The target was the PNT domain of human GA-binding protein alpha chain: AALEGYRKEQERLGIPYDPIQWSTDQVLHWVVWVMKEFSMTDIDLTTLNISGRELCSLNQEDFFQRVPRGEILWSHLELLRKYV

The starting antibody Fv, with each chain numbered sequentially and its residues marked HC or LC to distinguish them from the target's, was: VH: QVQLVESGGGVVRPGRSLRLSCAASGFTFSNYSMNWVRQAPGKGLEWVAYIRKDGSKKYYRDSVKGRFTISRDDSKNTLYLQMNSLRTEDTAVYYCARDGNLSNDGSGQYDIMDVWGLGTTVTVSS VL: DIVMTQSPLSLSVTPGEPASISCRSSQSVVNRYEFDLLDWYLQKPGHSPQLLIYLDFTRFSGVPDRFSGSGSGTEYTLKISRVEAEDVGVYYCMQTLQYPLTFGQGTKLEIK

Predicted starting complex, target first:
Amino acid sequence: AALEGYRKEQERLGIPYDPIQWSTDQVLHWVVWVMKEFSMTDIDLTTLNISGRELCSLNQEDFFQRVPRGEILWSHLELLRKYV
Amino acid sequence: QVQLVESGGGVVRPGRSLRLSCAASGFTFSNYSMNWVRQAPGKGLEWVAYIRKDGSKKYYRDSVKGRFTISRDDSKNTLYLQMNSLRTEDTAVYYCARDGNLSNDGSGQYDIMDVWGLGTTVTVSS
Amino acid sequence: DIVMTQSPLSLSVTPGEPASISCRSSQSVVNRYEFDLLDWYLQKPGHSPQLLIYLDFTRFSGVPDRFSGSGSGTEYTLKISRVEAEDVGVYYCMQTLQYPLTFGQGTKLEIK
């Protein structure tokens, strides 16, 4: 369900299926989409001005230092990467 | 502490020039685009100028275009506003503001002014 | 230029009561990725402006959760669920879709 929802957005907006290929604008789009979809608040978007390549290079510890309440984001990213 | 401190304001007659400086500390200045925003006495906020972090793009409000020049010196962590041919309607408190840099892809649409200086006052009167 | 129009321009609120400030843009401020490119600032008396909310709905770090933003396209609202004395000041919306960046006229919030 969550995978299919973002896949539709990717098709509609021309966002690459593989997150490693995302521009910083596309990383931002993904983060905000997940925030809206899962009613997340208090995410500091200024810590995620990174490319998809950089995003995908983060281990779990580094990711949570940037996004302390980012469990849903991390899980969704792993789902997207698994089904590339 | 992340800080911006403006200086160079003063009282001048119309037609004269002033140069404002904004000293940045507590962050890597070269990673951030910067803005000048002004506020006339008793009035609202008015954006004046923008300079991209790499210096490659500058934008100005129409009323100051050709008279004001925004610049930066990353080796000194300093933003500048050169104000020539000053007019009475330029009278305001001038703030420098850091652009929070939500995206680096060159779209130029994700401006957030997340750090502001204390302001410096420019008074242009006869 | 995109004109940002705020209403009301002045608002008196009893402490603990909600407040709502409207901001309308002369054209859509939504970009190709469907972001609402609309920020909110507060200028407390005697102070520099401070960022409250960006991208319409995202609270800046340290901003209390009683502040929220909503809207889309050309119409945006800042809400304060329970006004406190420290919320006094002038609130500005600002569009970031295109240069020149433009602010609304400001809404002065006072305590009754």

Every effect on binding described here was computed from a predicted structure, and nothing was measured.

The predicted affinity conferred by HC R52K/K53Y with LC Q98E trailed far behind that of the starting design, which served as the template. None of the original residues had a steady contact with the target, and the variant could not be placed on it reliably, so the contacts did not explain the loss. The mutations were dropped.

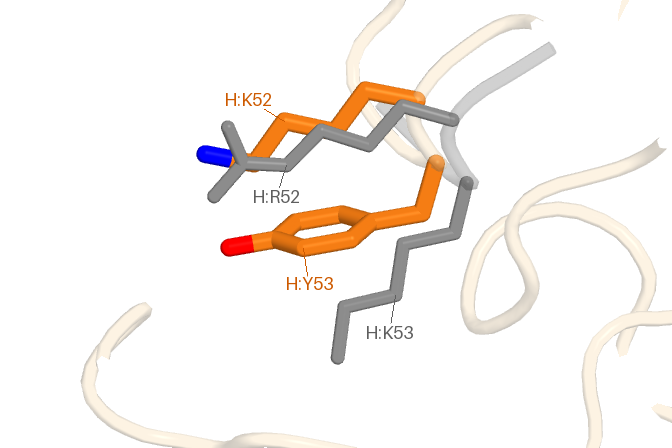
HC R52K/K53Y, with old side chains in gray and new ones in orange; target residues, blue in close-ups, were too distant to draw here. These views use one predicted model apiece and draw its polar contacts as dashes; a bond that most other predictions lack is treated as absent in the text.

HC N101Q/D105Y with LC Y33K made predicted binding weaker. LC Tyr33 had lain against target Ile15, Asp25, Gln26 and His29 and hydrogen-bonded to Gln26, whereas lysine reached only His29. HC Tyr105 removed a like charge near Asp25 and packed against Leu28, but gave up the aspartate's hydrogen bonds to Ser23 and Thr24. HC Gln101 kept the backbone bond to Asn49. Either set of losses may have mattered, and the template was unchanged.

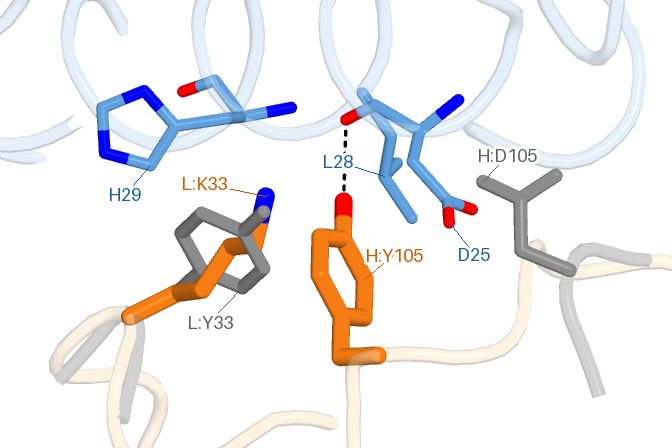
HC D105Y and LC Y33K with target Asp25, Leu28 and His29, the old binder laid onto the new pose.

HC K53Y with LC E34D/F35I, compared with the template, was predicted to reduce affinity. LC Asp34 kept the salt bridge to Arg12, while LC Ile35 held Leu28 and Val32 but lost the phenylalanine's contact with His29. HC Tyr53 made no lasting contact. Elsewhere, HC Ser103 lost its hydrogen bonds to Thr24 and Asp25. No single mutation could be blamed, and the variant was set aside.

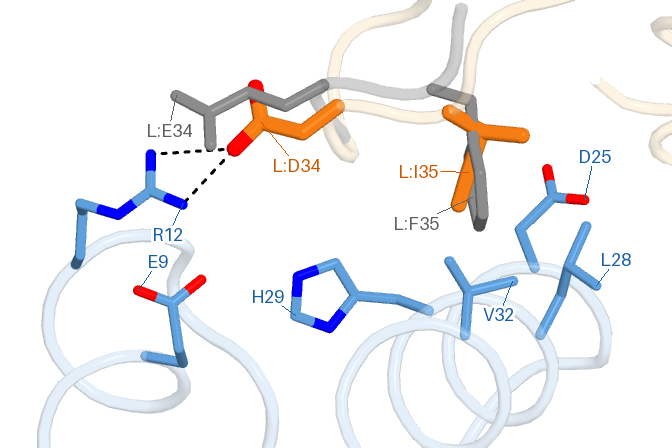
LC E34D/F35I with target Glu9, Arg12, Leu28, His29 and Val32.

The modelled affinity conferred by LC E34S roughly equalled that of the template, which was retained. The glutamate had formed a salt bridge with Arg12 but also sat near Glu9. Serine gave up both the attraction and the repulsion and made a backbone hydrogen bond to Lys36, suggesting that the salt bridge was worth little on balance or was easily compensated.

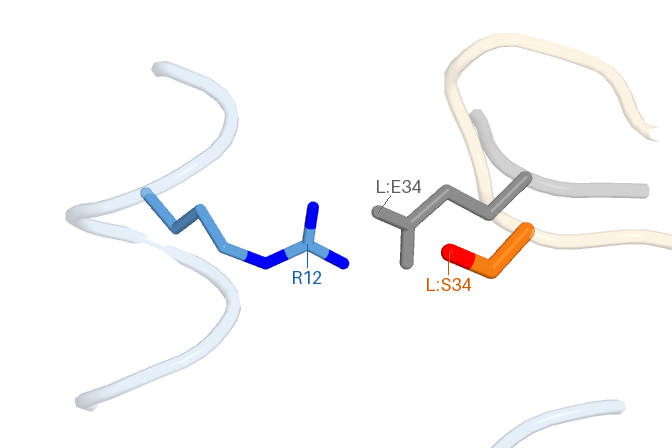
LC E34S beside target Arg12.

HC N104D with LC E34G/F35Y made little difference to predicted binding. LC Tyr35 added hydrogen bonds to His29 and the backbone of Trp33 but no longer touched Leu28. LC Gly34 lost the Arg12 salt bridge, and HC Asp104 bonded to Thr24 while releasing Asn49. Gains and losses may have cancelled, and the template stayed.

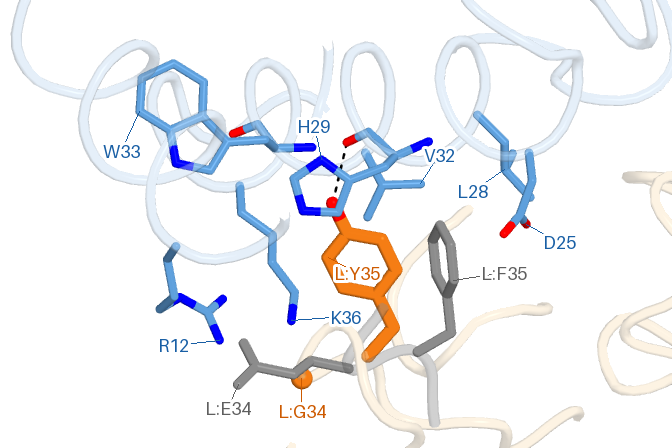
LC E34G/F35Y with target Arg12, Leu28, His29, Val32, Trp33 and Lys36.

HC N104T with LC F35L/F57W was predicted to reduce affinity relative to the template. The bulkier LC Trp57 traded Val32 for Met35 while staying against Lys36, and LC Leu35 lost His29. HC Thr104 no longer bonded to Asn49, and neighbouring HC Ser103 lost its bonds to Asp25. A weakened polar network in CDR-H3 was one possible cause. None of these mutations was kept.

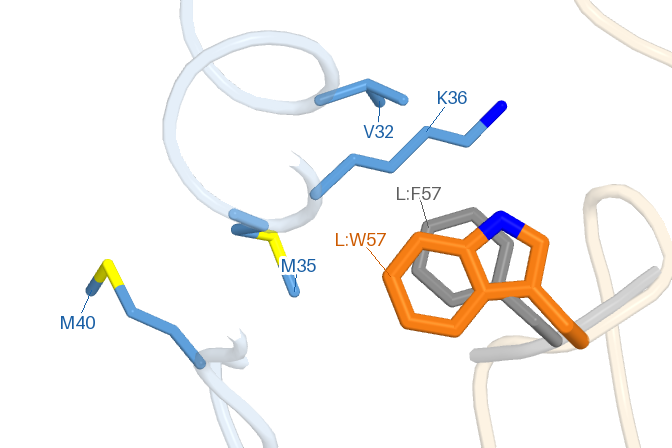
LC F57W among target Val32, Met35, Lys36 and Met40.

The computed affinity conferred by HC N31S/N104K with LC E34D was about level with the template's. HC Lys104 reached a new salt bridge with Glu54, and LC Asp34 kept Arg12 while adding a backbone bond to Lys36. HC Ser31 lay off the interface. Hydrogen bonds lost from HC Asn101 to Asn49 and from HC Ser103 to Thr24 may have offset the gains. The variant was not adopted.

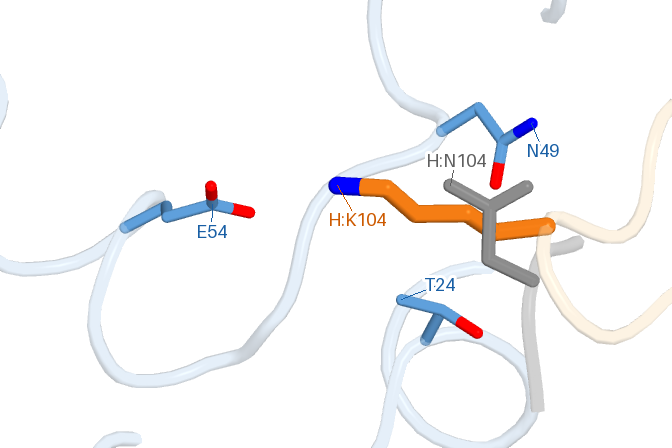
HC N104K with target Thr24, Asn49 and Glu54.

LC E34D/L37R/T58V made predicted binding stronger, and this variant became the template. LC Thr58 had rested on Leu45, whereas valine, with a methyl in place of the hydroxyl, packed against Met35. Next to it, LC Arg59 gained hydrogen bonds to Thr41, including a link between the backbones. LC Asp34 again added the bond to Lys36, and LC Arg37, like the leucine, made no steady contact. A better nonpolar fit at LC position 58 was plausible, though the mutations were not separated.

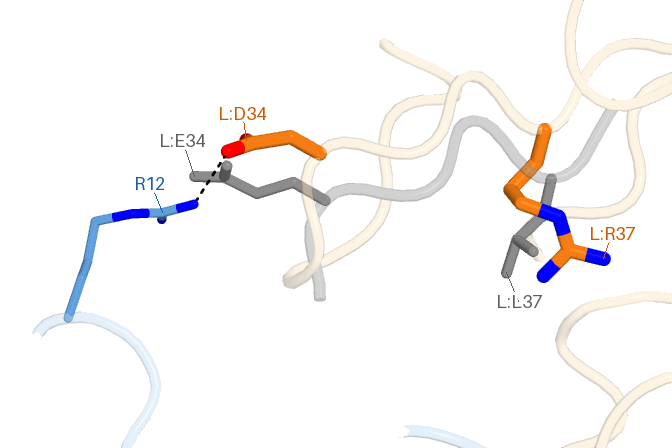
LC E34D/L37R with target Arg12.

HC N104Y/D105K with LC Y33T, compared with the new template, was predicted to leave affinity about the same. In that template HC Asn104 and HC Asp105 only grazed Asp25, while their replacements packed against Asn49 and bonded to it through their backbones. LC Thr33 kept the tyrosine's contacts with Leu13 and His29 but lost Asp25. These positions seemed to tolerate quite different side chains, at least in combination. The template was retained.

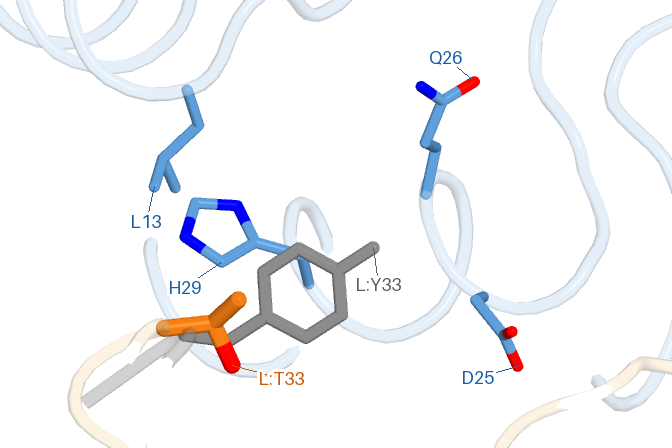
LC Y33T with target Leu13, Asp25, Gln26 and His29.

The predicted affinity conferred by HC S103V/D105N with LC F57Y fell far below the template's. HC Ser103 had hydrogen-bonded to Asp25, which a valine side chain cannot do, and LC Phe57 had lain against Val32, Met35 and Lys36, where an added hydroxyl might fit poorly. HC Asp105 had been marginal. With no dependable model of the complex, these explanations remained conjecture, and the variant was discarded.

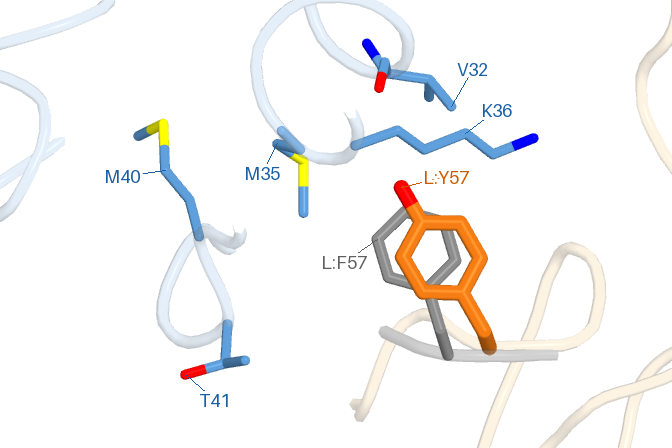
LC F57Y with target Val32, Met35, Lys36, Met40 and Thr41.

HC N31S/N101D with LC V58N made modelled binding much weaker. The polar LC Asn58 only brushed Met35, Ile43 and Leu45, where valine had packed against Met35. LC Phe57 also lost Met35, and LC Arg59 lost its backbone link to Thr41. Since HC Asp101 kept the bond to Asn49 and HC Ser31 made no contact, a loosened CDR-L2 seemed the likeliest cause, although the new charge could have contributed. The template stood.

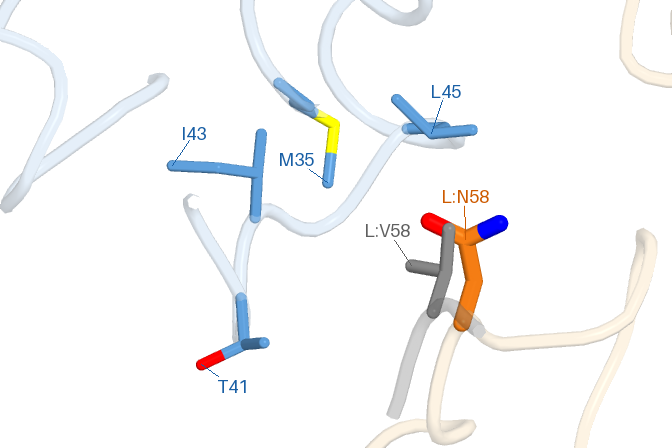
LC V58N with target Met35, Thr41, Ile43 and Leu45.

HC N31S with LC R32S/F35I was predicted to enhance affinity slightly, and all three mutations were carried forward. LC Ile35 exchanged His29 for Leu28 while keeping Val32, placing an aliphatic side chain against aliphatic partners. LC Ser32 removed a positive charge that had skimmed Arg12, and LC Tyr33 gained packing with Ile15 and Gln26. HC Ser31 remained out of contact. LC F35I had also appeared in a poorer variant, so its own contribution was uncertain.

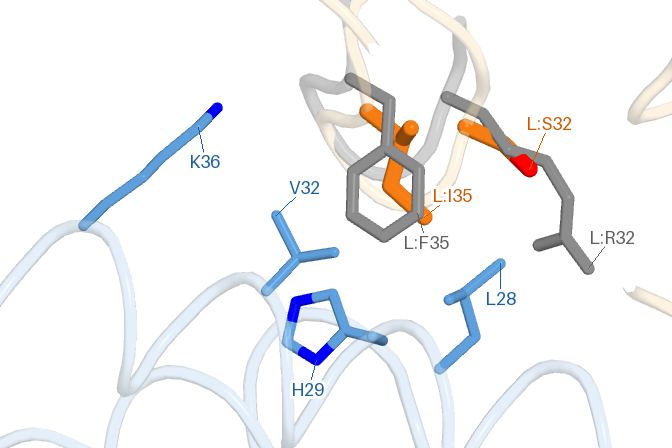
LC R32S/F35I with target Leu28, His29, Val32 and Lys36.

The computed affinity conferred by HC G100A exceeded that of the template. Glycine at this CDR-H3 position had made no steady contact, whereas alanine packed against Thr46, with no other contacts changing. The added methyl probably filled a small gap and may also have steadied the loop. This variant became the template.

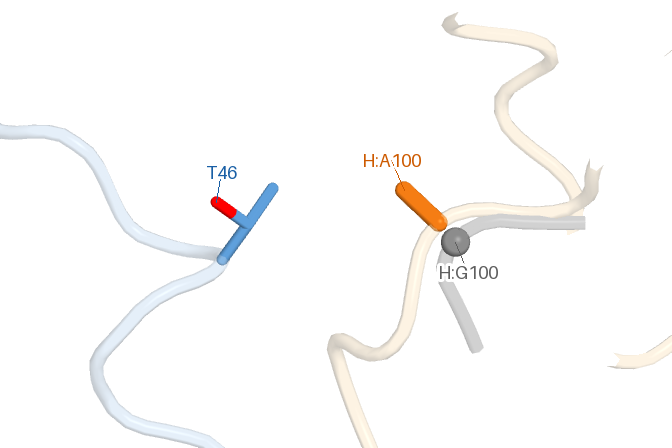
HC G100A beside target Thr46.

LC Y33L made essentially no difference to predicted binding. Leucine kept the contacts with Leu13, Asp25 and His29 and lost those with Ile15 and Gln26, while HC Asn104 gained bonds to Asn49. The aromatic ring therefore appeared dispensable when a smaller side chain still covered part of this patch. The template kept its tyrosine.

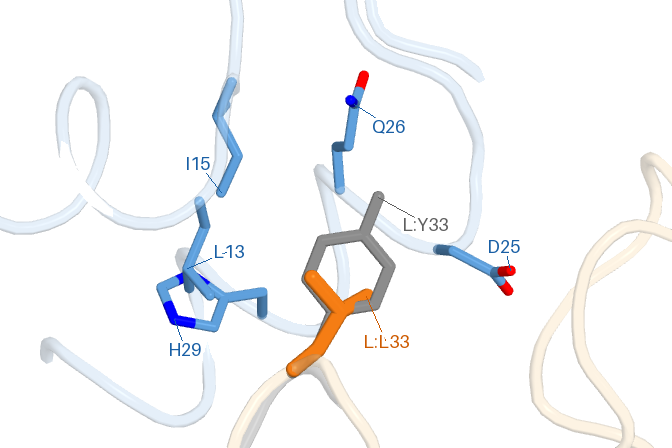
LC Y33L with target Leu13, Ile15, Asp25, Gln26 and His29.

HC S103Y/S107H with LC D34K, compared with the template, was predicted to reduce affinity. HC Tyr103 replaced the serine's hydrogen bonds to Thr24 and Asp25 with glancing contacts, and HC His107 scarcely reached Asp25. LC Lys34 gained a salt bridge to Glu9 but sat against Arg12, exchanging one repulsion for another. HC Tyr110 also lost Leu28. Disruption around HC position 103 was a plausible cause, and the variant was dropped.

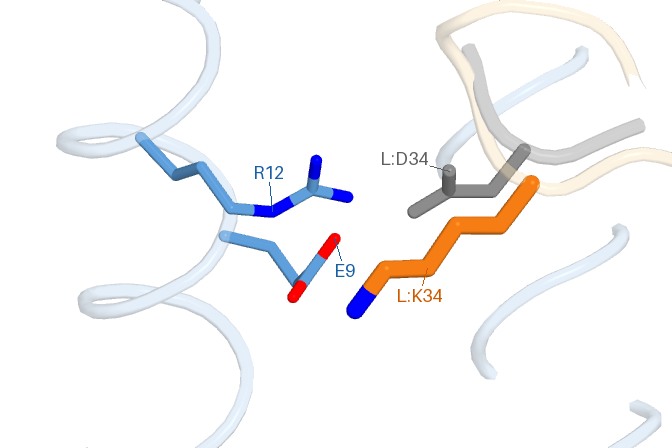
LC D34K with target Glu9 and Arg12.

The predicted affinity conferred by HC G108P with LC N31D/L101P slightly exceeded the template's, and the mutations were adopted. None of these positions touched the target steadily before or after. HC Asn104 gained a hydrogen bond to Asn49, and LC Tyr33 lost Ile15. The prolines may have stiffened CDR-H3 and CDR-L3, but the contacts gave no clear explanation.

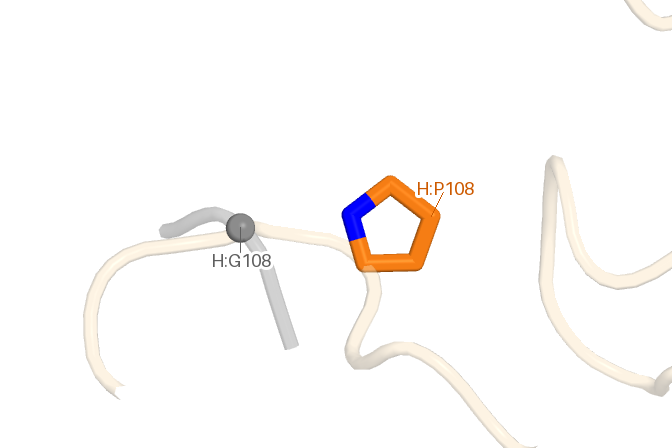
HC G108P, the old binder laid onto the new pose, with no target residue near enough to draw.

HC Y110H with LC D34E/Y54F made computed binding far weaker. HC His110 lost the tyrosine's packing against Leu28. The framework residue LC Phe54 still rested on Leu45 but lacked the hydroxyl to bond to its backbone, and LC Glu34 lost the bond to Lys36. HC Ser103 also released Thr24 and Asp25. The loss could not be divided among the mutations, and none was kept.

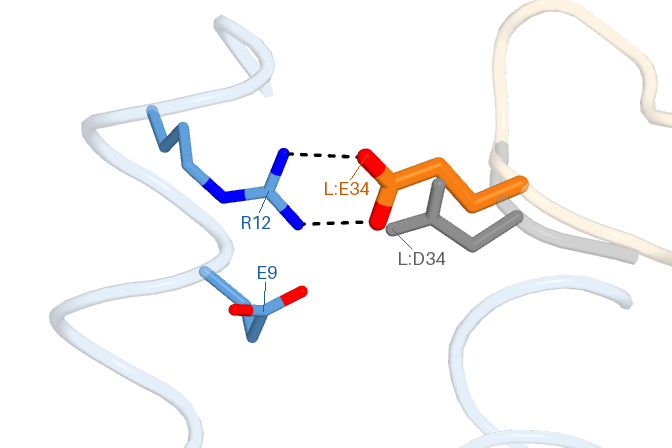
LC D34E with target Glu9 and Arg12.

The best design carried HC N31S/G100A/G108P and LC N31D/R32S/E34D/F35I/L37R/T58V/L101P. It had a confidently modelled interface and was predicted to bind far better than the start: VH: QVQLVESGGGVVRPGRSLRLSCAASGFTFSSYSMNWVRQAPGKGLEWVAYIRKDGSKKYYRDSVKGRFTISRDDSKNTLYLQMNSLRTEDTAVYYCARDANLSNDGSPQYDIMDVWGLGTTVTVSS VL: DIVMTQSPLSLSVTPGEPASISCRSSQSVVDSYDIDRLDWYLQKPGHSPQLLIYLDFVRFSGVPDRFSGSGSGTEYTLKISRVEAEDVGVYYCMQTLQYPPTFGQGTKLEIK

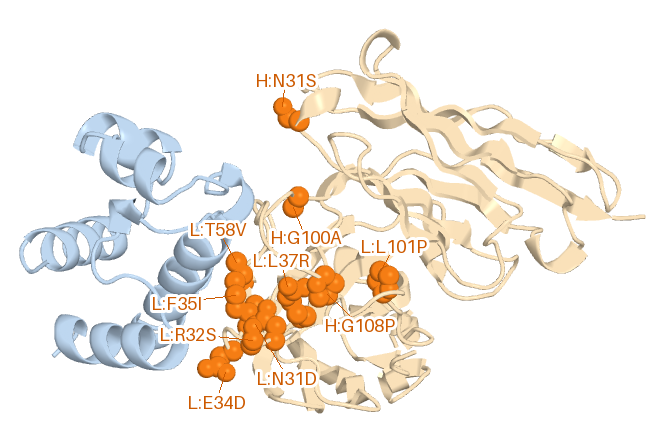
The final complex, with the target in pale blue, the binder in pale orange and side chains that differ from the start as orange spheres.

The predictions favored nonpolar cover over target Leu28, Val32, Met35, Leu45 and Thr46, supplied by LC Ile35, LC Phe57, LC Val58, HC Ala100, HC Leu102 and HC Tyr110. Only the alanine's benefit was isolated. Around this patch they favored a small hydroxyl side chain at HC position 103 for Thr24 and Asp25, a tyrosine at LC position 54 for the backbone of Leu45, and backbone bonds from HC Asn101 to Asn49 and LC Arg59 to Thr41.

LC positions 33 and 34 and HC position 104 were more permissive, and charge at LC position 34 seemed to offer little, probably because Glu9 and Arg12 both lay nearby. The predictions disfavored variants with valine or tyrosine at HC position 103, asparagine at LC position 58, a larger aromatic at LC position 57, or replacement of both HC Tyr110 and LC Tyr54, although each of these was tried only alongside other mutations.